The binder covered a largely helical surface of a HepT-like domain-containing protein from Cyanobacteriota, where exposed leucine, alanine and aromatic side chains lay among polar and charged ones. The starting design, an 88-residue minibinder, met this surface mainly with the first two of its three helices.

Target sequence: MDSADLALLKADVNAQRTTIDRIFEMLESRALDLSDQSSAEKLESLAYQLHNLYGAVEDLFKVIATYFESNISDSAQWHSRLLQRMTQAVEGVRPAVISQDSYLRLNSLRAFRHFFHHAYGVEIDYAQLTSNLEQARSLKARLDSDLNTFLRALEDD

Starting design: MTEEQRAYVAELRAIYMPLRARFATLQTAVNRLLRIKDRLGGRASEAFERFLMSVNEEANSVMGQMEQIEELIEEQGLSTEYLREFYQ

Co-folded model of the target and the binder:
């Protein structure tokens, strides 16, 4: 990757990281005073932010993929395996983007969306919500560290 | 929604809901194992790591099947919310 492409990549990645940081801030704000007595509206608000967090990280991975996958397929297989592919170094192309620790936490957030329905709210399991909030909180520093390592590895090429 | 679409959704929902229940069990196990791993602070054994990844792989497989059913609903021009929120 030449230095101009690397500079554009870093700009795009860091712009998306700013969006992700704002979602982390909103998540903490909406989690204030969370309890098993919290209203359905509060639980729904948190579930939406967990969904938005995963979507924003996925968008970041799509940005990275566009820089490195010159033969991008429109296949459903390409899209469905994006998260797992980010844990893998692609020999001669790019280092791994994220660690297994970040992957497992992101995969938990990806999984959580199947238990959340915006229109009805009644299916939000408090225990699953709080478990995934814990995963999101533990993800933040890990994800930042992984992305810094990824970008630094590209500079050493 | 047509009568034919309603019947199709009902049949797909009958397959989807048991998968969702199994998926919930697997994902709960994954989340609990991640909590244990954090408490172990880097001292998780290789066997523990293999078990965690095995449960995660099974969860991913079930989620993939759920997503295939969701795609079948979307082929009908319908929201995947119909899998959970409409009459059978």

All structures and binding effects described here were computed, not measured in a laboratory. Each candidate made one or more swaps in the working design, the best binder up to that point, and was compared with it.

## Candidate 1: E81T

E81T gave predicted binding equivalent to that of the starting design. In the binder's third helix, E81 had only grazed the target's H117, H118 and Y120, and threonine made no lasting contact. The glutamate apparently contributed little, and the swap was not kept.

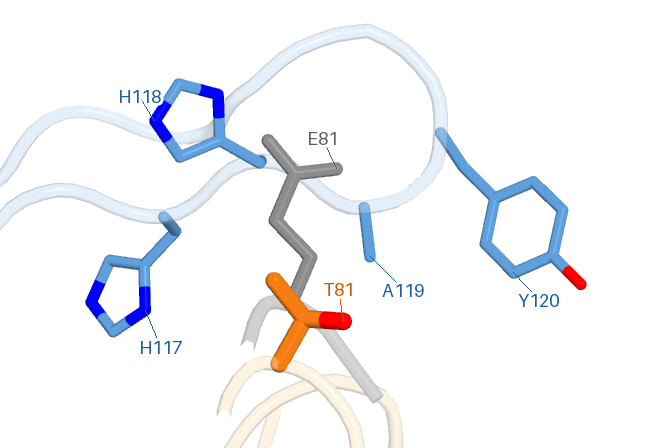
E81T near target H117, H118 and Y120, with the old side chain in gray, the new one in orange and target residues in blue. The close-ups each come from a single predicted structure, whose polar contacts are dashed; the text goes by what most predictions agree on, which may be fewer bonds.

## Candidate 2: N31A/E85F

With N31A/E85F, modelled binding held steady. In the first helix, alanine gave up the hydrogen bonds from N31 to target S108 and S131. In the third, phenylalanine reached target Y120, where E85 had made no stable contact. A loss and a gain may have cancelled, or both may have been minor. Neither swap was retained.

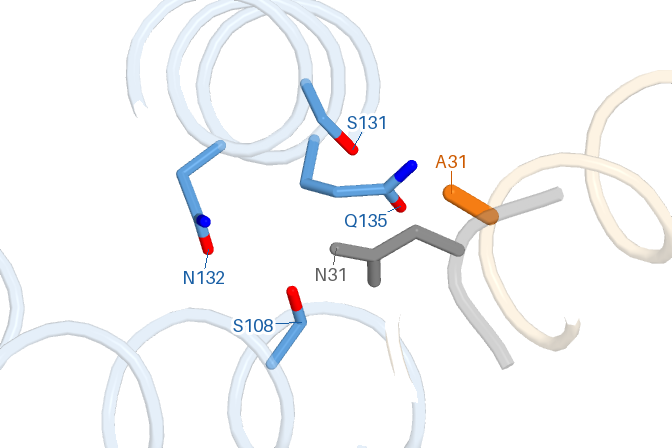
N31A beside target S108, S131, N132 and Q135.

## Candidate 3: T80E

When T80E was made, predicted affinity climbed. T80, in the third helix, had brushed target H117, and the glutamate had no persistent partner. However, the binder shifted on the target, bringing its L83 and Y87 against target Y120 while its L34 left target Q135. The benefit was therefore probably indirect, perhaps from this new packing around the tyrosine ring. This candidate became the working design.

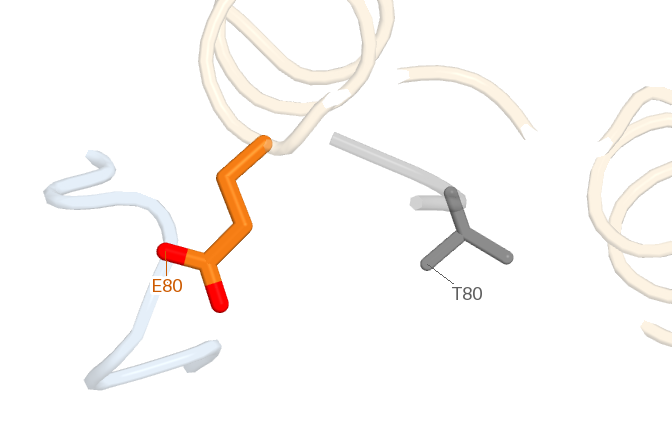
T80E, with the old binder superimposed on the new pose and no target residue near enough to draw.

## Candidate 4: R35Q/M53F

The R35Q/M53F candidate was predicted to bind as tightly as the working design. In the first helix, glutamine replaced the salt bridge from R35 to target E134 with a hydrogen bond and packing. In the second, M53 had rested on target L104, whereas phenylalanine only skimmed target Q100. Neither original contact appeared essential, and the pair was set aside.

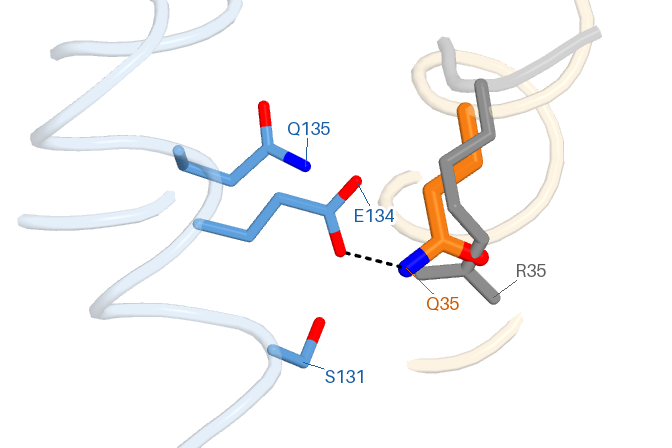
R35Q beside target S131, E134 and Q135.

## Candidate 5: N31R

The swap N31R produced no appreciable change in computed binding. Arginine lay against target S131 and kept the hydrogen bond to it, but lost the one to target S108. The site seemed to have room for a long, charged side chain without rewarding it, and N31 stayed.

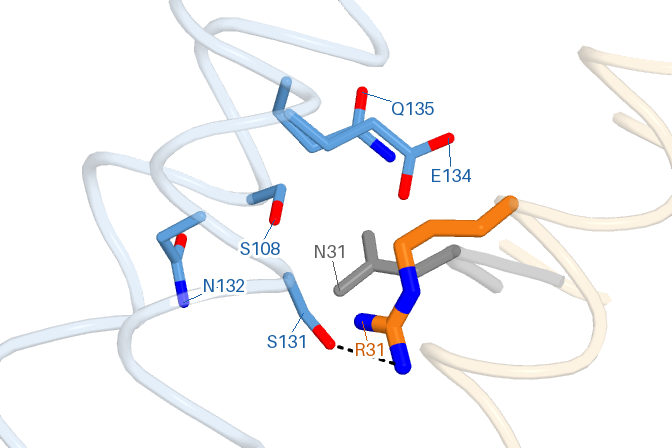
N31R among target S108, S131, E134 and Q135.

## Candidate 6: E67D

E67D matched the working design in predicted binding. E67, in the second helix, had both hydrogen-bonded to target H114 and leaned against it. Aspartate, one carbon shorter, kept only the hydrogen bond, suggesting that the extra packing mattered little. The swap was not adopted.

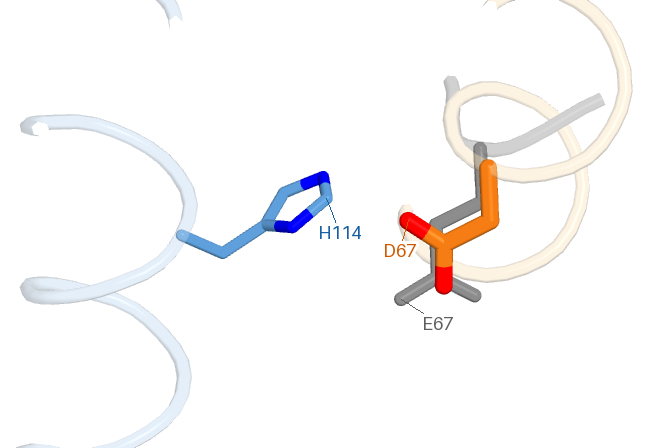
E67D next to target H114.

## Candidate 7: N31Y

With N31Y, binding again held level in the model. Tyrosine traded the hydrogen bonds to target S108 and S131 for others to target Q128 and N132, and its ring lay against target S131 and Q135. This polar patch appeared to offer interchangeable partners, and the working design was unchanged.

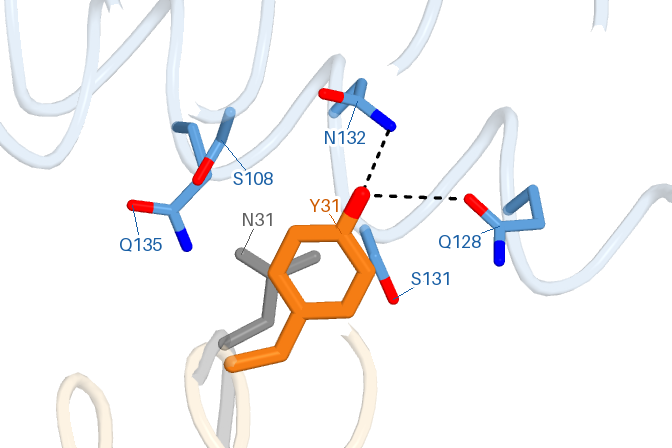
N31Y among target S108, Q128, S131, N132 and Q135.

## Candidate 8: N60Y

When N60Y was introduced, predicted affinity fell. From the second helix, N60 had hydrogen-bonded to target Y103, N107 and R110. Tyrosine instead lay against R110 and bonded to the backbone of target S80, while binder E67 exchanged target H114 for a salt bridge with R110. A compact amide can both donate and accept hydrogen bonds at close range, and the bulky ring probably could not replace that network. The swap was rejected.

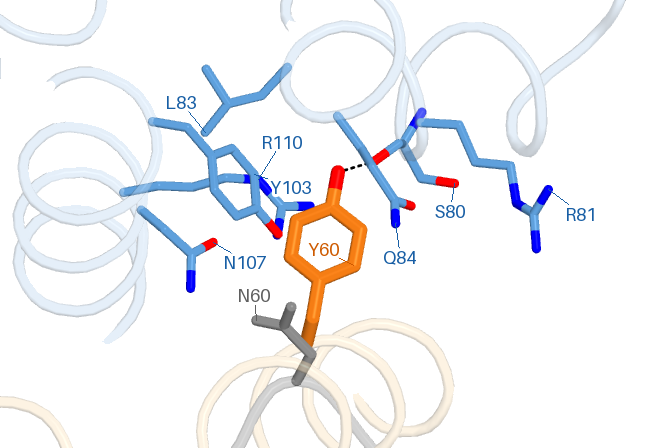
N60Y with target S80, Y103, N107 and R110.

## Candidate 9: M66W/Y87D

The M66W/Y87D candidate was predicted to be a far looser binder than the working design. In the second helix, tryptophan kept the contact of M66 with target H114, added a hydrogen bond to it and reached target F115. In the third, aspartate still touched target Y120, but binder L83 no longer did. Replacing an aromatic ring with a small charged group may have weakened that patch, although the tryptophan's bulk could also have been responsible. Both swaps were discarded.

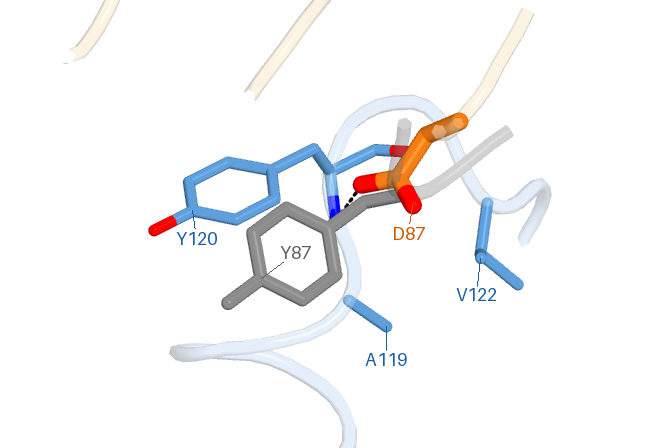
Y87D beside target A119, Y120 and V122.

## Candidate 10: N56T

The swap N56T improved computed binding. In the second helix, threonine lost the hydrogen bonds from N56 to target Y103 and N107 but stayed against target L104, which its methyl group may suit better than an amide. In the first helix, Q27 gained a hydrogen bond to target S108 and L34 touched target Q135. Against this, binder F23 and A24 left target F115, M53 left L104, and K37 approached the like-charged target R105. These mixed changes did not clearly explain the gain. N56T was carried forward.

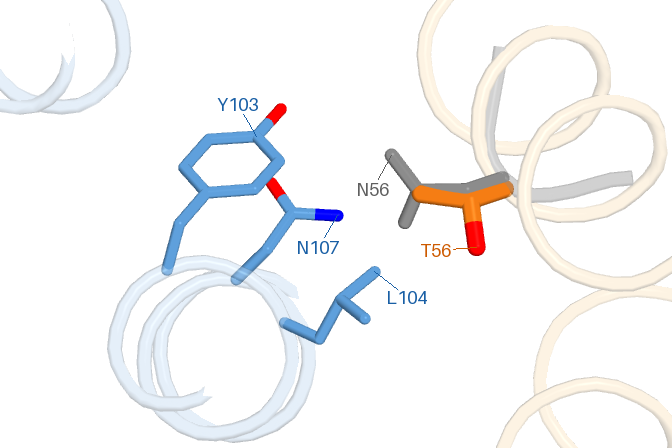
N56T beside target Y103, L104 and N107.

## Candidate 11: L34Y

L34Y was far worse than the working design in predicted binding. L34, in the first helix, had contacted target L104 and Q135, and tyrosine retained only L104. The binder shifted, its Q27 and N31 lost their hydrogen bonds to target S108, and Q27 also left target A111. The larger ring probably displaced the helix, at a cost that new contacts with target F115 and R110 did not offset. Leucine was retained.

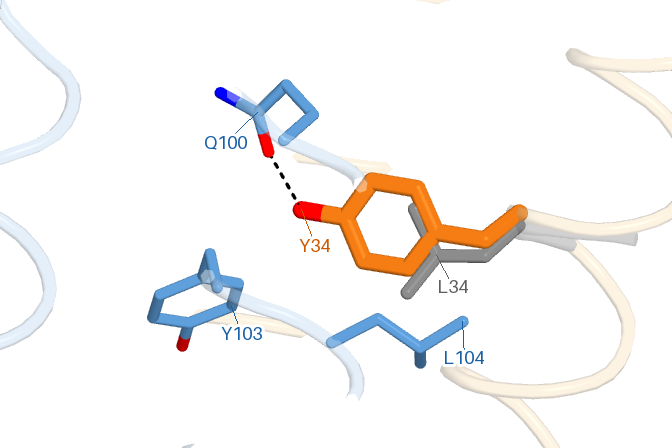
L34Y near target Q100, Y103 and L104, with the old binder superimposed on the new pose.

## Candidate 12: F23L/A59S

With F23L/A59S, modelled binding rose. In the first helix, F23 had touched only target A111, whereas leucine also reached target F115. Binder A24 regained F115, M63 settled against target R110 and A111, and K37 drew away from target R105. Position 59, in the second helix, had no stable target contact before or after. The smaller leucine may have let the helices seat more closely, but its effect was not separated from the serine's. Both swaps entered the working design.

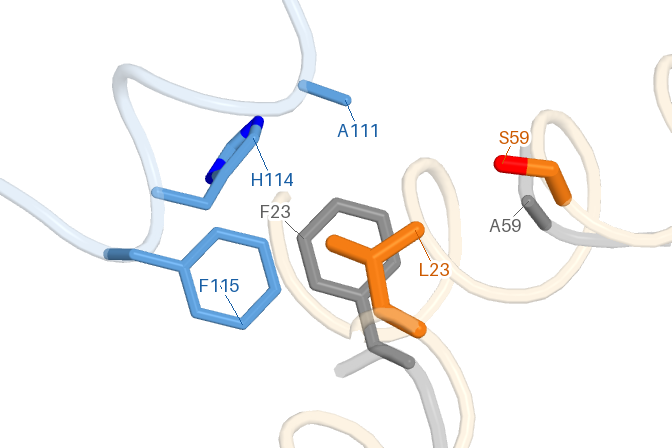
F23L/A59S with target A111, H114 and F115.

## Candidate 13: Q68A/Y82D

When Q68A/Y82D was made, predicted affinity was preserved. These positions, in the second and third helices, had no sustained contact with the target in either form, which probably explained their tolerance. Binder L23 picked up target H114 without evident benefit, and the swaps were not kept.

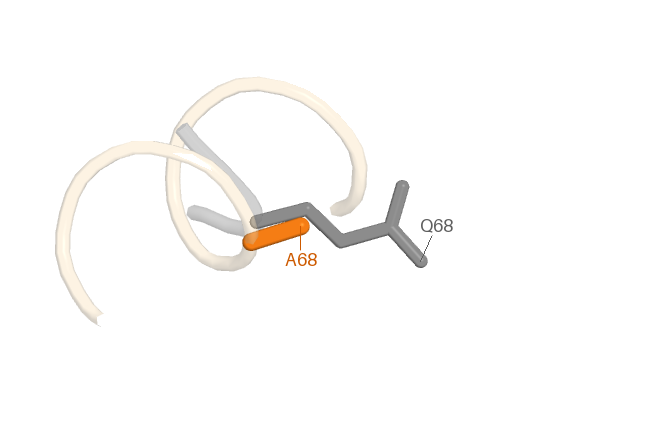
Q68A, with no target residue near enough to draw.

## Candidate 14: A24F/Q27E

The A24F/Q27E candidate was expected to bind about as tightly as the working design. In the first helix, phenylalanine extended the contact of A24 with target F115 to target D125 and Q128. Glutamate, like Q27, hydrogen-bonded to target S108 and lay against target A111, while binder N31 lost its bond to target S131. The broader contact brought no net advantage, and the pair was dropped.

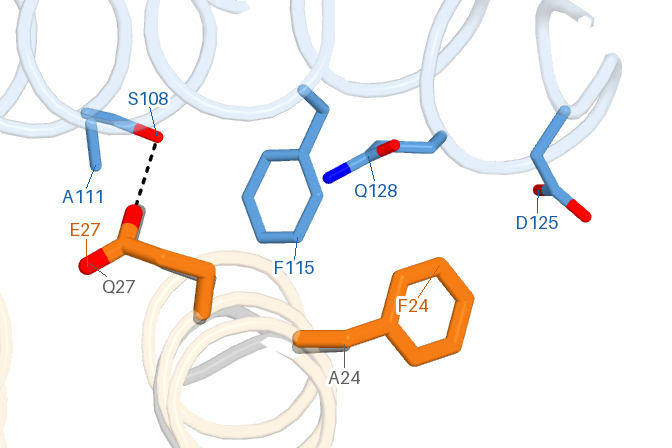
A24F/Q27E with target S108, A111, F115, D125 and Q128.

## Candidate 15: L52Y

The swap L52Y caused a decline in computed binding. In the second helix, tyrosine still touched target L104, as leucine had. The first helix, however, lost the hydrogen bond from Q27 to target S108, the packing of R35 against target E134 and the salt bridge from K37 to target D101. Extra bulk beside L104 may have disturbed that neighboring helix, and the swap was rejected.

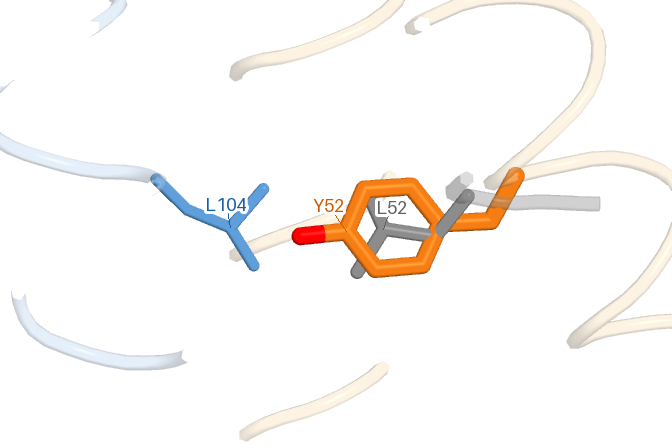
L52Y beside target L104.

## What the predictions favored

The best design was candidate 12, which carried F23L/N56T/A59S/T80E. It was predicted to bind far better than the starting design, and its interface was modelled with confidence.

Final design: MTEEQRAYVAELRAIYMPLRARLATLQTAVNRLLRIKDRLGGRASEAFERFLMSVTEESNSVMGQMEQIEELIEEQGLSEEYLREFYQ

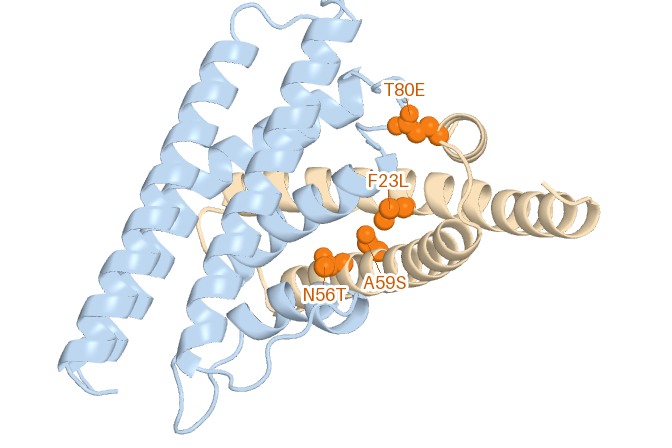
The final complex, with the target in pale blue, the binder in pale orange and side chains that differ from the start as orange spheres.

The predictions favored modestly sized side chains around target L104: leucine at binder positions 34 and 52, and threonine at 56. They also favored a compact amide at 60, hydrogen-bonded to target Y103, N107 and R110. Tyrosine at 34, 52 or 60 was the clearest thing to avoid.

The nonpolar binder residues L23, A24 and M63 covered the patch formed by target A111, H114 and F115, with M66, E67 and E70 also meeting H114. Binder L83, R84 and Y87 gathered around target Y120, and the models argued against combining tryptophan at 66 with aspartate at 87. Glutamate at 80 was favored without a direct contact.

Binder K37 paired with target D101, and D38 with target R105 and R142, although neither binder residue was varied. Position 31 accepted varied chemistry, 27 kept its bond to target S108 as an amide or an acid, and 67 accepted either acid. Overall, the predictions favored a close fit across these patches over larger side chains that merely reached more of the target.